Researcher: The target is a bacterial phosphomevalonate dehydratase small subunit-like domain-containing protein, possibly just one domain of it: MNKIIIKGRPTMGGIAEGAAMVCPDSISGNSGGLGDLNGVVAERGNAAKGQSIKDKILVLPCSKGSTGFSAHCKSAQLMGMGPKGWILTKIDSRLGVAVASLNIPAVSDFEEVDPVEIIKDGDWVKVNGNTGIIEITRK

The starting binder is a nanobody: QVQLQESGGGLVQPGGSLRLSCAASGSTSGIYAMGWYRQAPGKQRELVAAIYRDRTSSYADSVKGRFTISRDNAKNTVYLQMNSLKPEDTAVYYCTAADVLASTLYWGQGTQVTVSS

Here is the predicted structure of the unmutated complex.
Amino acid sequence: MNKIIIKGRPTMGGIAEGAAMVCPDSISGNSGGLGDLNGVVAERGNAAKGQSIKDKILVLPCSKGSTGFSAHCKSAQLMGMGPKGWILTKIDSRLGVAVASLNIPAVSDFEEVDPVEIIKDGDWVKVNGNTGIIEITRK
Amino acid sequence: QVQLQESGGGLVQPGGSLRLSCAASGSTSGIYAMGWYRQAPGKQRELVAAIYRDRTSSYADSVKGRFTISRDNAKNTVYLQMNSLKPEDTAVYYCTAADVLASTLYWGQGTQVTVSS
């Protein structure tokens, strides 16, 4: 198994690992985006449509600007369908509220690489929110 | 603090219908999602249906097309219309409310639904 190491800015402390869910179109919170309590992306035309965020390490480029994003994610977490961690190319105010609300490990603001382009859907990733280190294990 | 009051359970024949209600009272301003779980004897609790404040709704595959969740925001009440009931729908149904401000999932006491000839 080959390991790939990338580093971003520590954003929320802790360590989590799991299967990566890479969402190049990001995820909307309301208006049919992330509207399923099974944590399933429902937005029409979204590359991640039909996939559940449950127990995933979410890999997002930025927010879609949805005002309901953090509340949808937090509701999913409370219902047992939340993600394990965040890898965010660039954090914005919508993502920042969600990261703080869910209080799970997060690394963001990658300067040298784009994690959405480097990480493949289903890679096993370890997020160290204390150091900013992401370990990617490809099958 | 939030209290959930369920009603509408009972005994019904296969093919019949029931309507469950759940009213939330207390400090409800943080509630963003409400829903229903069920637990059959010897099985794990499963999410049946839920509805967000923006009225986006979701259903377990086993109940899609037969159950409808709806919400009366003025009454802080959620309803589960259960049609075409089958014996496998027999379970205790629990109302839940997700309070995103308190970071808490509240639970009702449960109401029994029995589908039997």

How does it sit?

Modeller: Every structure and binding outcome here is computed, not measured. Numbering is sequential along each chain. The binder's Leu47, Ala50, Tyr52, Thr56 and Ser58 cover a target loop, Gly35 to Leu37. Its CDR3 meets a target helix at Lys74, Ser75, Leu78 and Met79. Binder Tyr32 and Asp54 hydrogen-bond to target His72, and binder Tyr37 to the backbone of target Met79.

Researcher: Binder Tyr32 rests against target Ala71 and His72, while Ile51 grazes target Leu37. Does Y32I+I51E leave binding intact?

Modeller: No, predicted binding is severely impaired, and no reliable pose emerges. Losing the tyrosine's hydrogen bond or adding a charge could each be responsible.

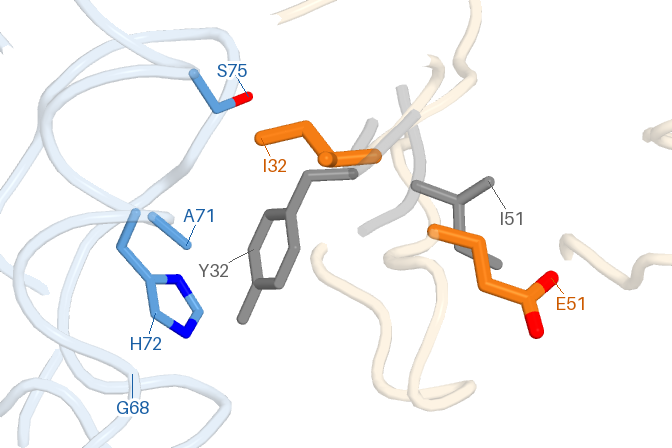
Y32I+I51E near target Ala71, His72 and Ser75, with old side chains gray, new ones orange and target residues blue. Dashes in these pictures mark polar contacts in a single prediction; the discussion ignores those that don't recur across predictions.

Researcher: Binder Ser58 touches target Asp36 and hydrogen-bonds to the target's Leu37 backbone; Thr104 brushes target Leu78. What does S58E+T104V do to affinity?

Modeller: It sharply reduces predicted affinity, leaving the placement uncertain. Glutamate might repel target Asp36, though the edits cannot be separated.

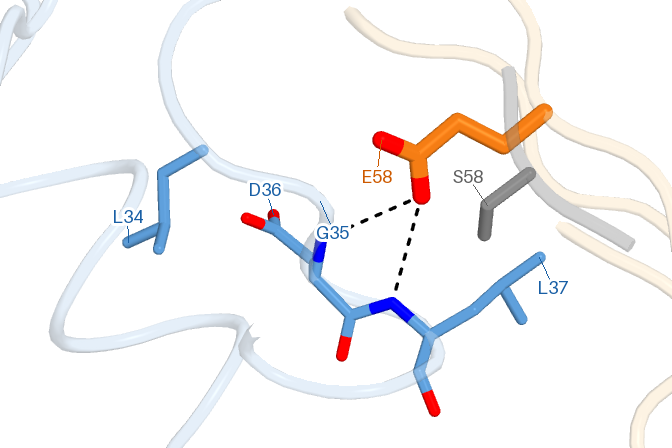
S58E beside target Gly35, Asp36 and Leu37.

Researcher: Binder Tyr52 contacts target Gly35, Leu37, His72 and Ser75, and Ala98 contacts target Leu78. Does Y52L+A98P hurt or help?

Modeller: It helps predicted binding, and this variant becomes the current lead. In a shifted pose, Leu52 lies against target Ser31 and Asp36, while Pro98 reaches target Leu37, Ser75, Leu78 and Met79. Binder Ala33 now touches target Asp36, and binder Asp54 hydrogen-bonds to target Ser31, although binder Tyr32 and Tyr37 lose their original hydrogen bonds. Proline's compact ring plausibly bridges loop and helix, but neither edit can take sole credit.

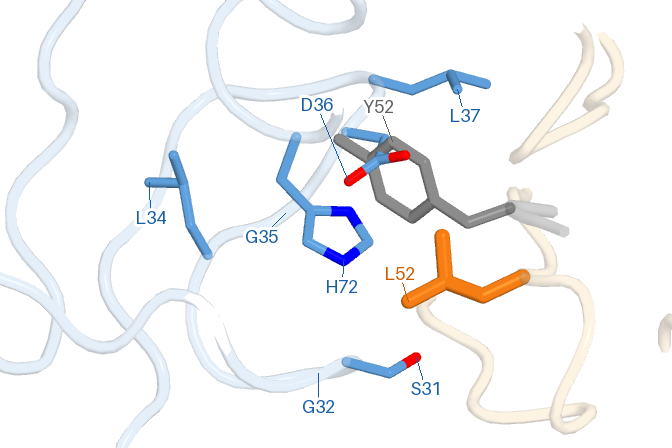
Y52L among target Ser31, Gly35, Asp36, Leu37 and His72.

Researcher: In the current lead, binder Tyr32 still touches target Ala71. Which way does binding move with Y32N?

Modeller: Steeply downward, in the prediction. The binder docks differently, with Asn32 hydrogen-bonding to target Asp36. The aromatic ring probably helps seat it against the helix.

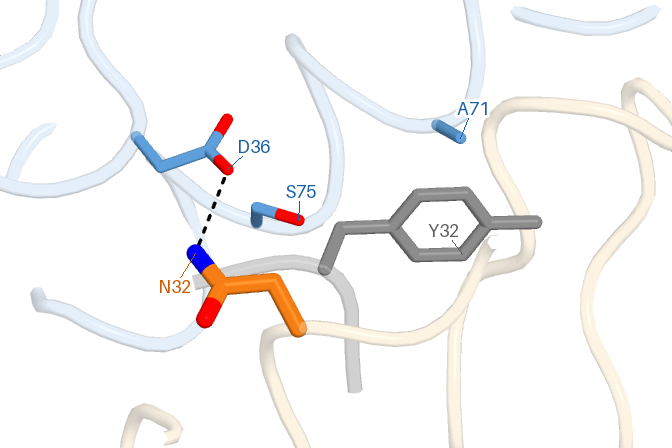
Y32N with target Asp36, Ala71 and Ser75.

Researcher: Y32M+A33K replaces that tyrosine and binder Ala33, which sits against target Asp36. Does binding survive intact?

Modeller: No, it is predicted to suffer badly. Met32 finds no consistent partner, Lys33 hydrogen-bonds to target Ser75, and binder Pro98 loses target Leu37 and Ser75. The long lysine may crowd the proline, though the missing tyrosine could also explain it.

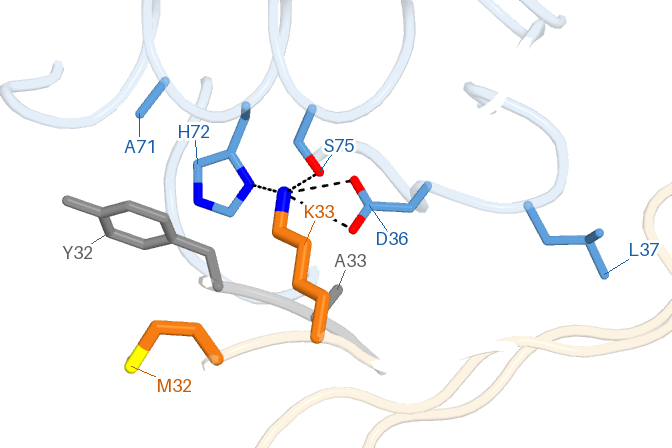
Y32M+A33K near target Asp36, Ala71 and Ser75.

Researcher: Binder Ala50 contacts target Leu37, and Asp99 skims target Leu78. How does A50P+D99Y affect affinity?

Modeller: It greatly lowers computed affinity. The binder slides, putting Pro50 against target Met79 and Met81, with Tyr99 just reaching target Ser75. Proline lacks a backbone hydrogen-bond donor and may distort the strand, but the tyrosine could contribute.

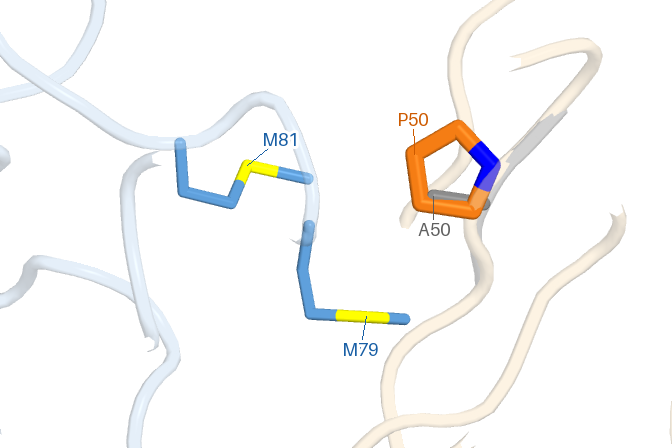
A50P by target Met79 and Met81, with the old binder laid onto the new pose.

Researcher: Binder Ala33 meets target Asp36, and Ser103 now only brushes target Lys74 and Leu78. Say whether A33P+S103T hurts or helps.

Modeller: It hurts modelled binding considerably. The pose shifts, bringing Pro33 to target Leu37 and Met79 and Thr103 to target Ala71, while binder Leu47 leaves target Leu37. Either edit might reshape its loop enough to disturb the fit.

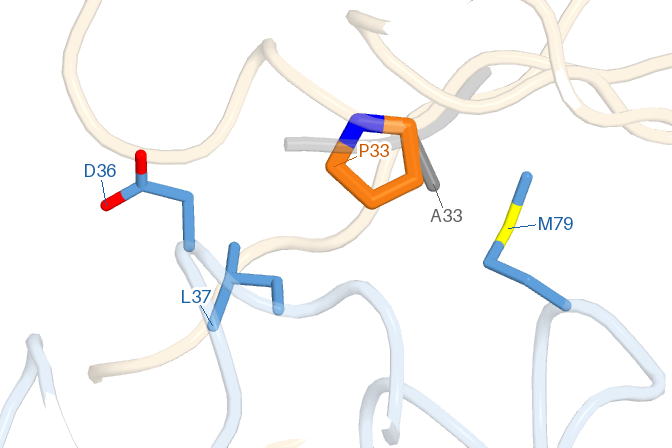
A33P by target Asp36, Leu37 and Met79, with the old binder laid onto the new pose.

Researcher: Binder Asp99 and Thr104 both graze target Leu78. In which direction does D99F+T104Y take binding?

Modeller: Downward: predicted binding deteriorates. In a different pose, Phe99 has no stable contact and Tyr104 only skims target Leu78. The rings seem to add bulk without useful packing.

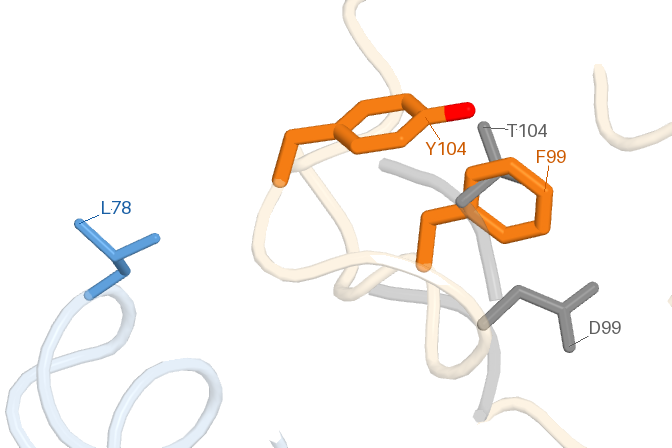
D99F+T104Y near target Leu78, with the old binder laid onto the new pose.

Researcher: Binder Thr96 lies against target Met79. Does T96D preserve binding?

Modeller: No, computed binding is much poorer, with no dependable pose. Burying a carboxylate against a nonpolar methionine is probably costly.

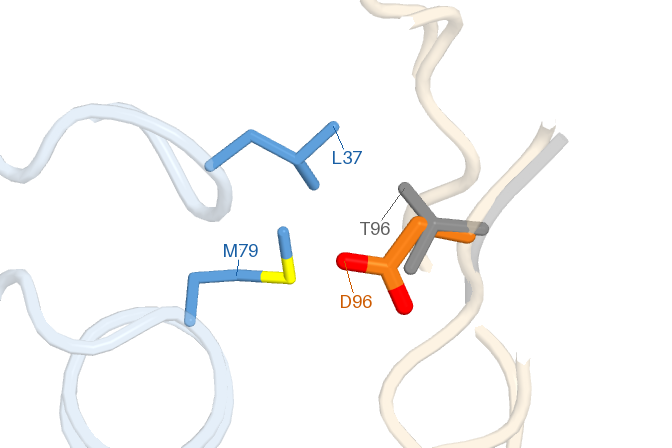
T96D near target Leu37 and Met79, with the variant laid onto the earlier pose.

Researcher: Binder Pro98 spans target Leu37, Ser75, Leu78 and Met79, while Ser103 lightly meets target Lys74 and Leu78. What happens to affinity with P98A+S103D?

Modeller: It is predicted to fall sharply. Asp103 forms a salt bridge with target Lys74, but Ala98 keeps only target Leu78. The pose shifts, restoring the original hydrogen bonds of binder Tyr32 and Tyr37. These polar gains may not repay the lost packing, although the aspartate could itself be harmful.

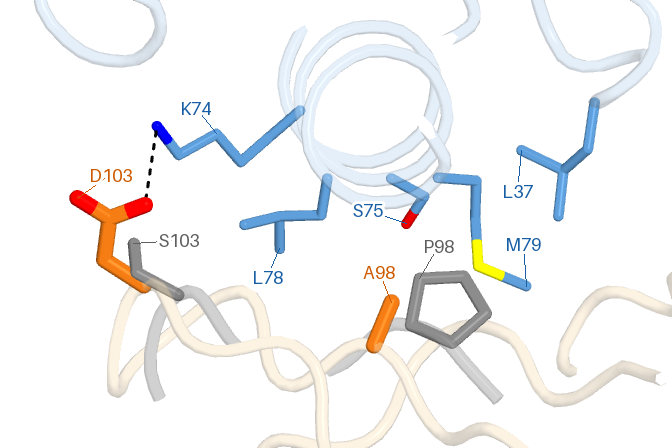
P98A+S103D with target Leu37, Lys74, Ser75, Leu78 and Met79.

Researcher: T56N+P98Y changes the same proline and binder Thr56, which grazes target Gly32. Does it help or hurt?

Modeller: It hurts predicted binding badly, and no convincing pose appears. Tyrosine may be too large for the proline's niche; the asparagine's share is unknown.

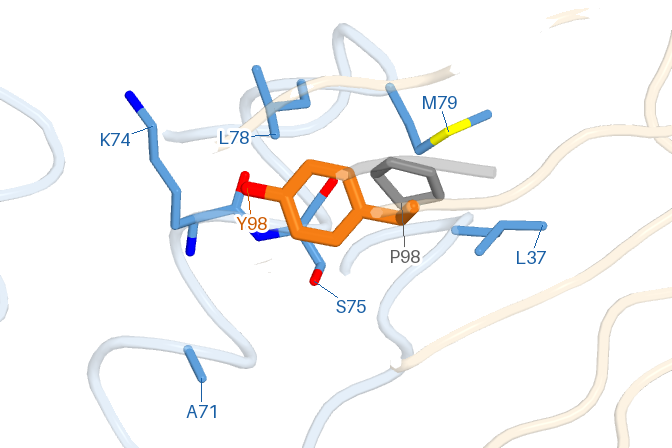
P98Y among target Leu37, Ser75, Leu78 and Met79, with the variant laid onto the earlier pose.

Researcher: Binder Val100 rests on target Lys74 and Ser75. What is the direction of any change with V100G?

Modeller: Strongly downward for modelled binding. The binder adopts another pose, where Gly100 scarcely reaches target Leu37. Glycine removes the side chain and probably loosens CDR3.

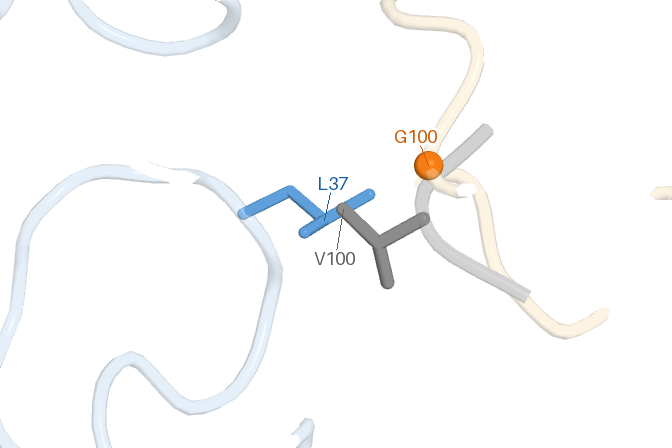
V100G near target Leu37, with the old binder laid onto the new pose.

Researcher: Binder Leu52 contacts target Ser31 and Asp36. Does L52F leave binding intact?

Modeller: No, it impairs predicted binding. Phe52 keeps target Asp36 but trades target Ser31 for His72. A flat ring may fit this loop less well than branched leucine.

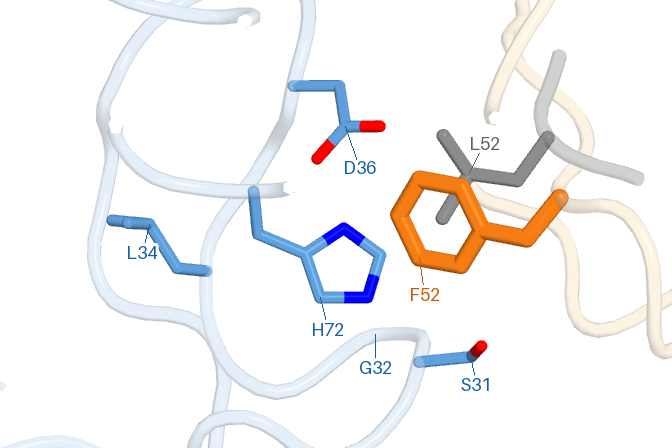
L52F with target Ser31, Asp36 and His72.

Researcher: Returning to binder Val100, against target Lys74 and Ser75, what does V100N do to affinity?

Modeller: It greatly reduces expected affinity. Asn100 lands on target Leu37 in a different pose. Together with the glycine variant, this suggests a need for nonpolar bulk, perhaps against the target lysine's hydrocarbon stem.

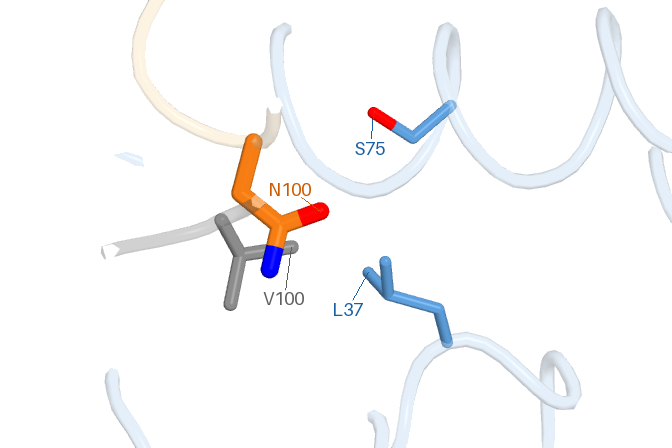
V100N by target Leu37 and Ser75, with the old binder laid onto the new pose.

Researcher: Binder Leu105 leans on target Met79. Does L105A hurt or help?

Modeller: It helps computed binding, so it joins Y52L+A98P in the current lead. Ala105 touches target Leu78 instead. The smaller side chain may let the helix settle more comfortably against CDR3.

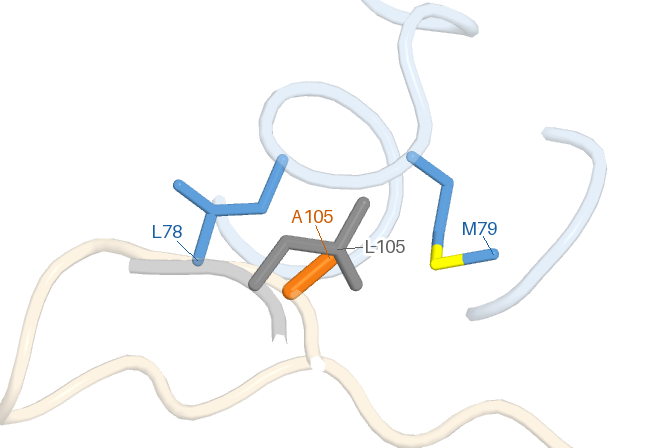
L105A beside target Leu78 and Met79.

Researcher: Binder Leu52 meets target Ser31 and Asp36, and Ala105 meets target Leu78. Which way does L52V+A105L move binding?

Modeller: Downward, by prediction. Val52 hardly reaches either partner, and Leu105 returns to target Met79. Undoing the alanine edit probably costs something, so the shorter valine's own effect is uncertain.

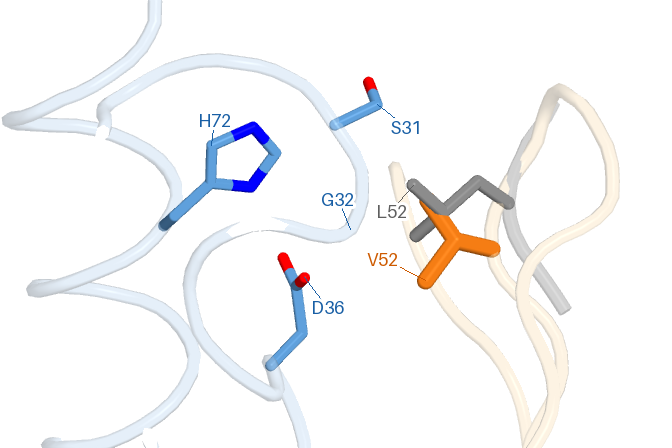
L52V near target Ser31 and Asp36.

Researcher: Binder Thr104 only skims target Leu78. Is binding intact after T104I?

Modeller: Yes, predicted binding is essentially untouched, and the current lead keeps threonine. Ile104 makes the same glancing contact, suggesting that this position is peripheral.

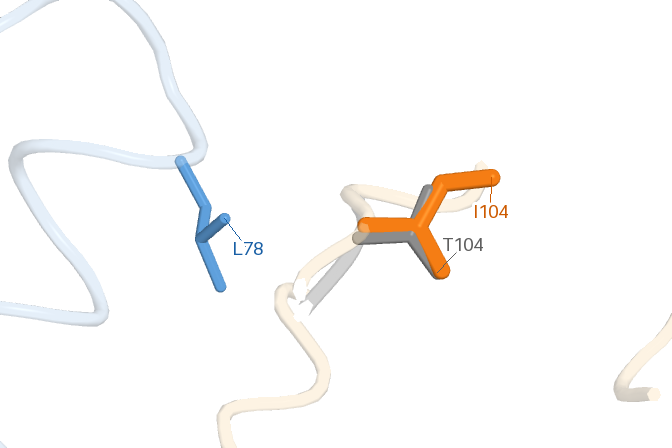
T104I beside target Leu78.

Researcher: Binder Pro98 nestles among target Leu37, Ser75, Leu78 and Met79. How does P98F change affinity?

Modeller: It lowers modelled affinity drastically, leaving no trustworthy pose. Phenylalanine probably overfills the space, and it also removes proline's backbone constraint.

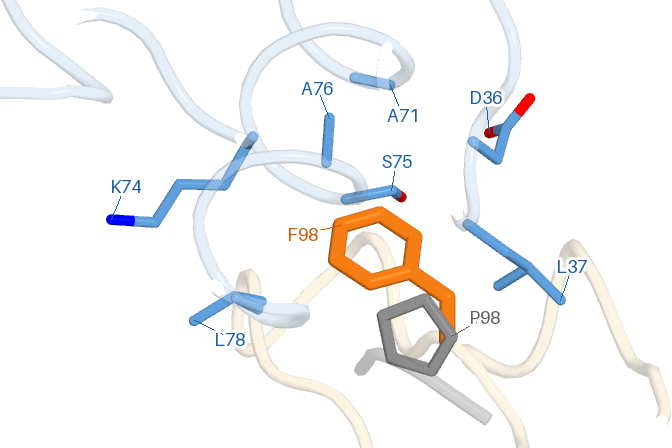
P98F among target Leu37, Ser75 and Leu78, with the variant laid onto the earlier pose.

Researcher: Which design comes out best overall?

Modeller: The one carrying Y52L+A98P+L105A, with a well-defined modelled interface and far better predicted binding than the start: QVQLQESGGGLVQPGGSLRLSCAASGSTSGIYAMGWYRQAPGKQRELVAAILRDRTSSYADSVKGRFTISRDNAKNTVYLQMNSLKPEDTAVYYCTAPDVLASTAYWGQGTQVTVSS

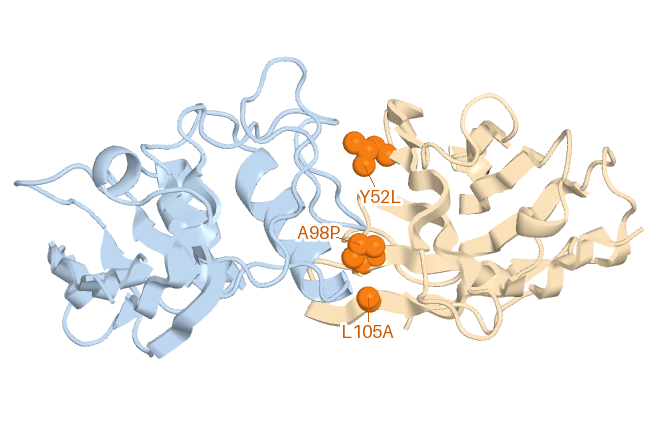
The final complex, with the target pale blue, the binder pale orange and side chains that differ from the start as orange spheres.

Researcher: What does this target want from a binder?

Modeller: The predictions favor compact, largely nonpolar side chains across target Leu37 and the helix from Lys74 to Met79. Binder Pro98 bridges the two, Val100 supplies nonpolar bulk on the helix, and a small Ala105 meets target Leu78. Binder Tyr37, Thr96 and Trp107 surround target Met79. Binder Leu47 and Ala50 cover target Leu37, whose backbone hydrogen-bonds to binder Tyr37.

At target Ser31 and Asp36, they favor binder Leu52 over phenylalanine, supported by a small Ala33, Thr56 and a hydrogen bond from Asp54. They also favor keeping binder Tyr32, whereas position 104 accepts threonine or isoleucine.

On the binder, they argue against aromatics at 98, aspartate at 96, and glycine or asparagine at 100. Prolines at 33 and 50 are suspect, though they appear only in paired edits. A new hydrogen bond or salt bridge is no assurance of better predicted binding when the central packing is disturbed.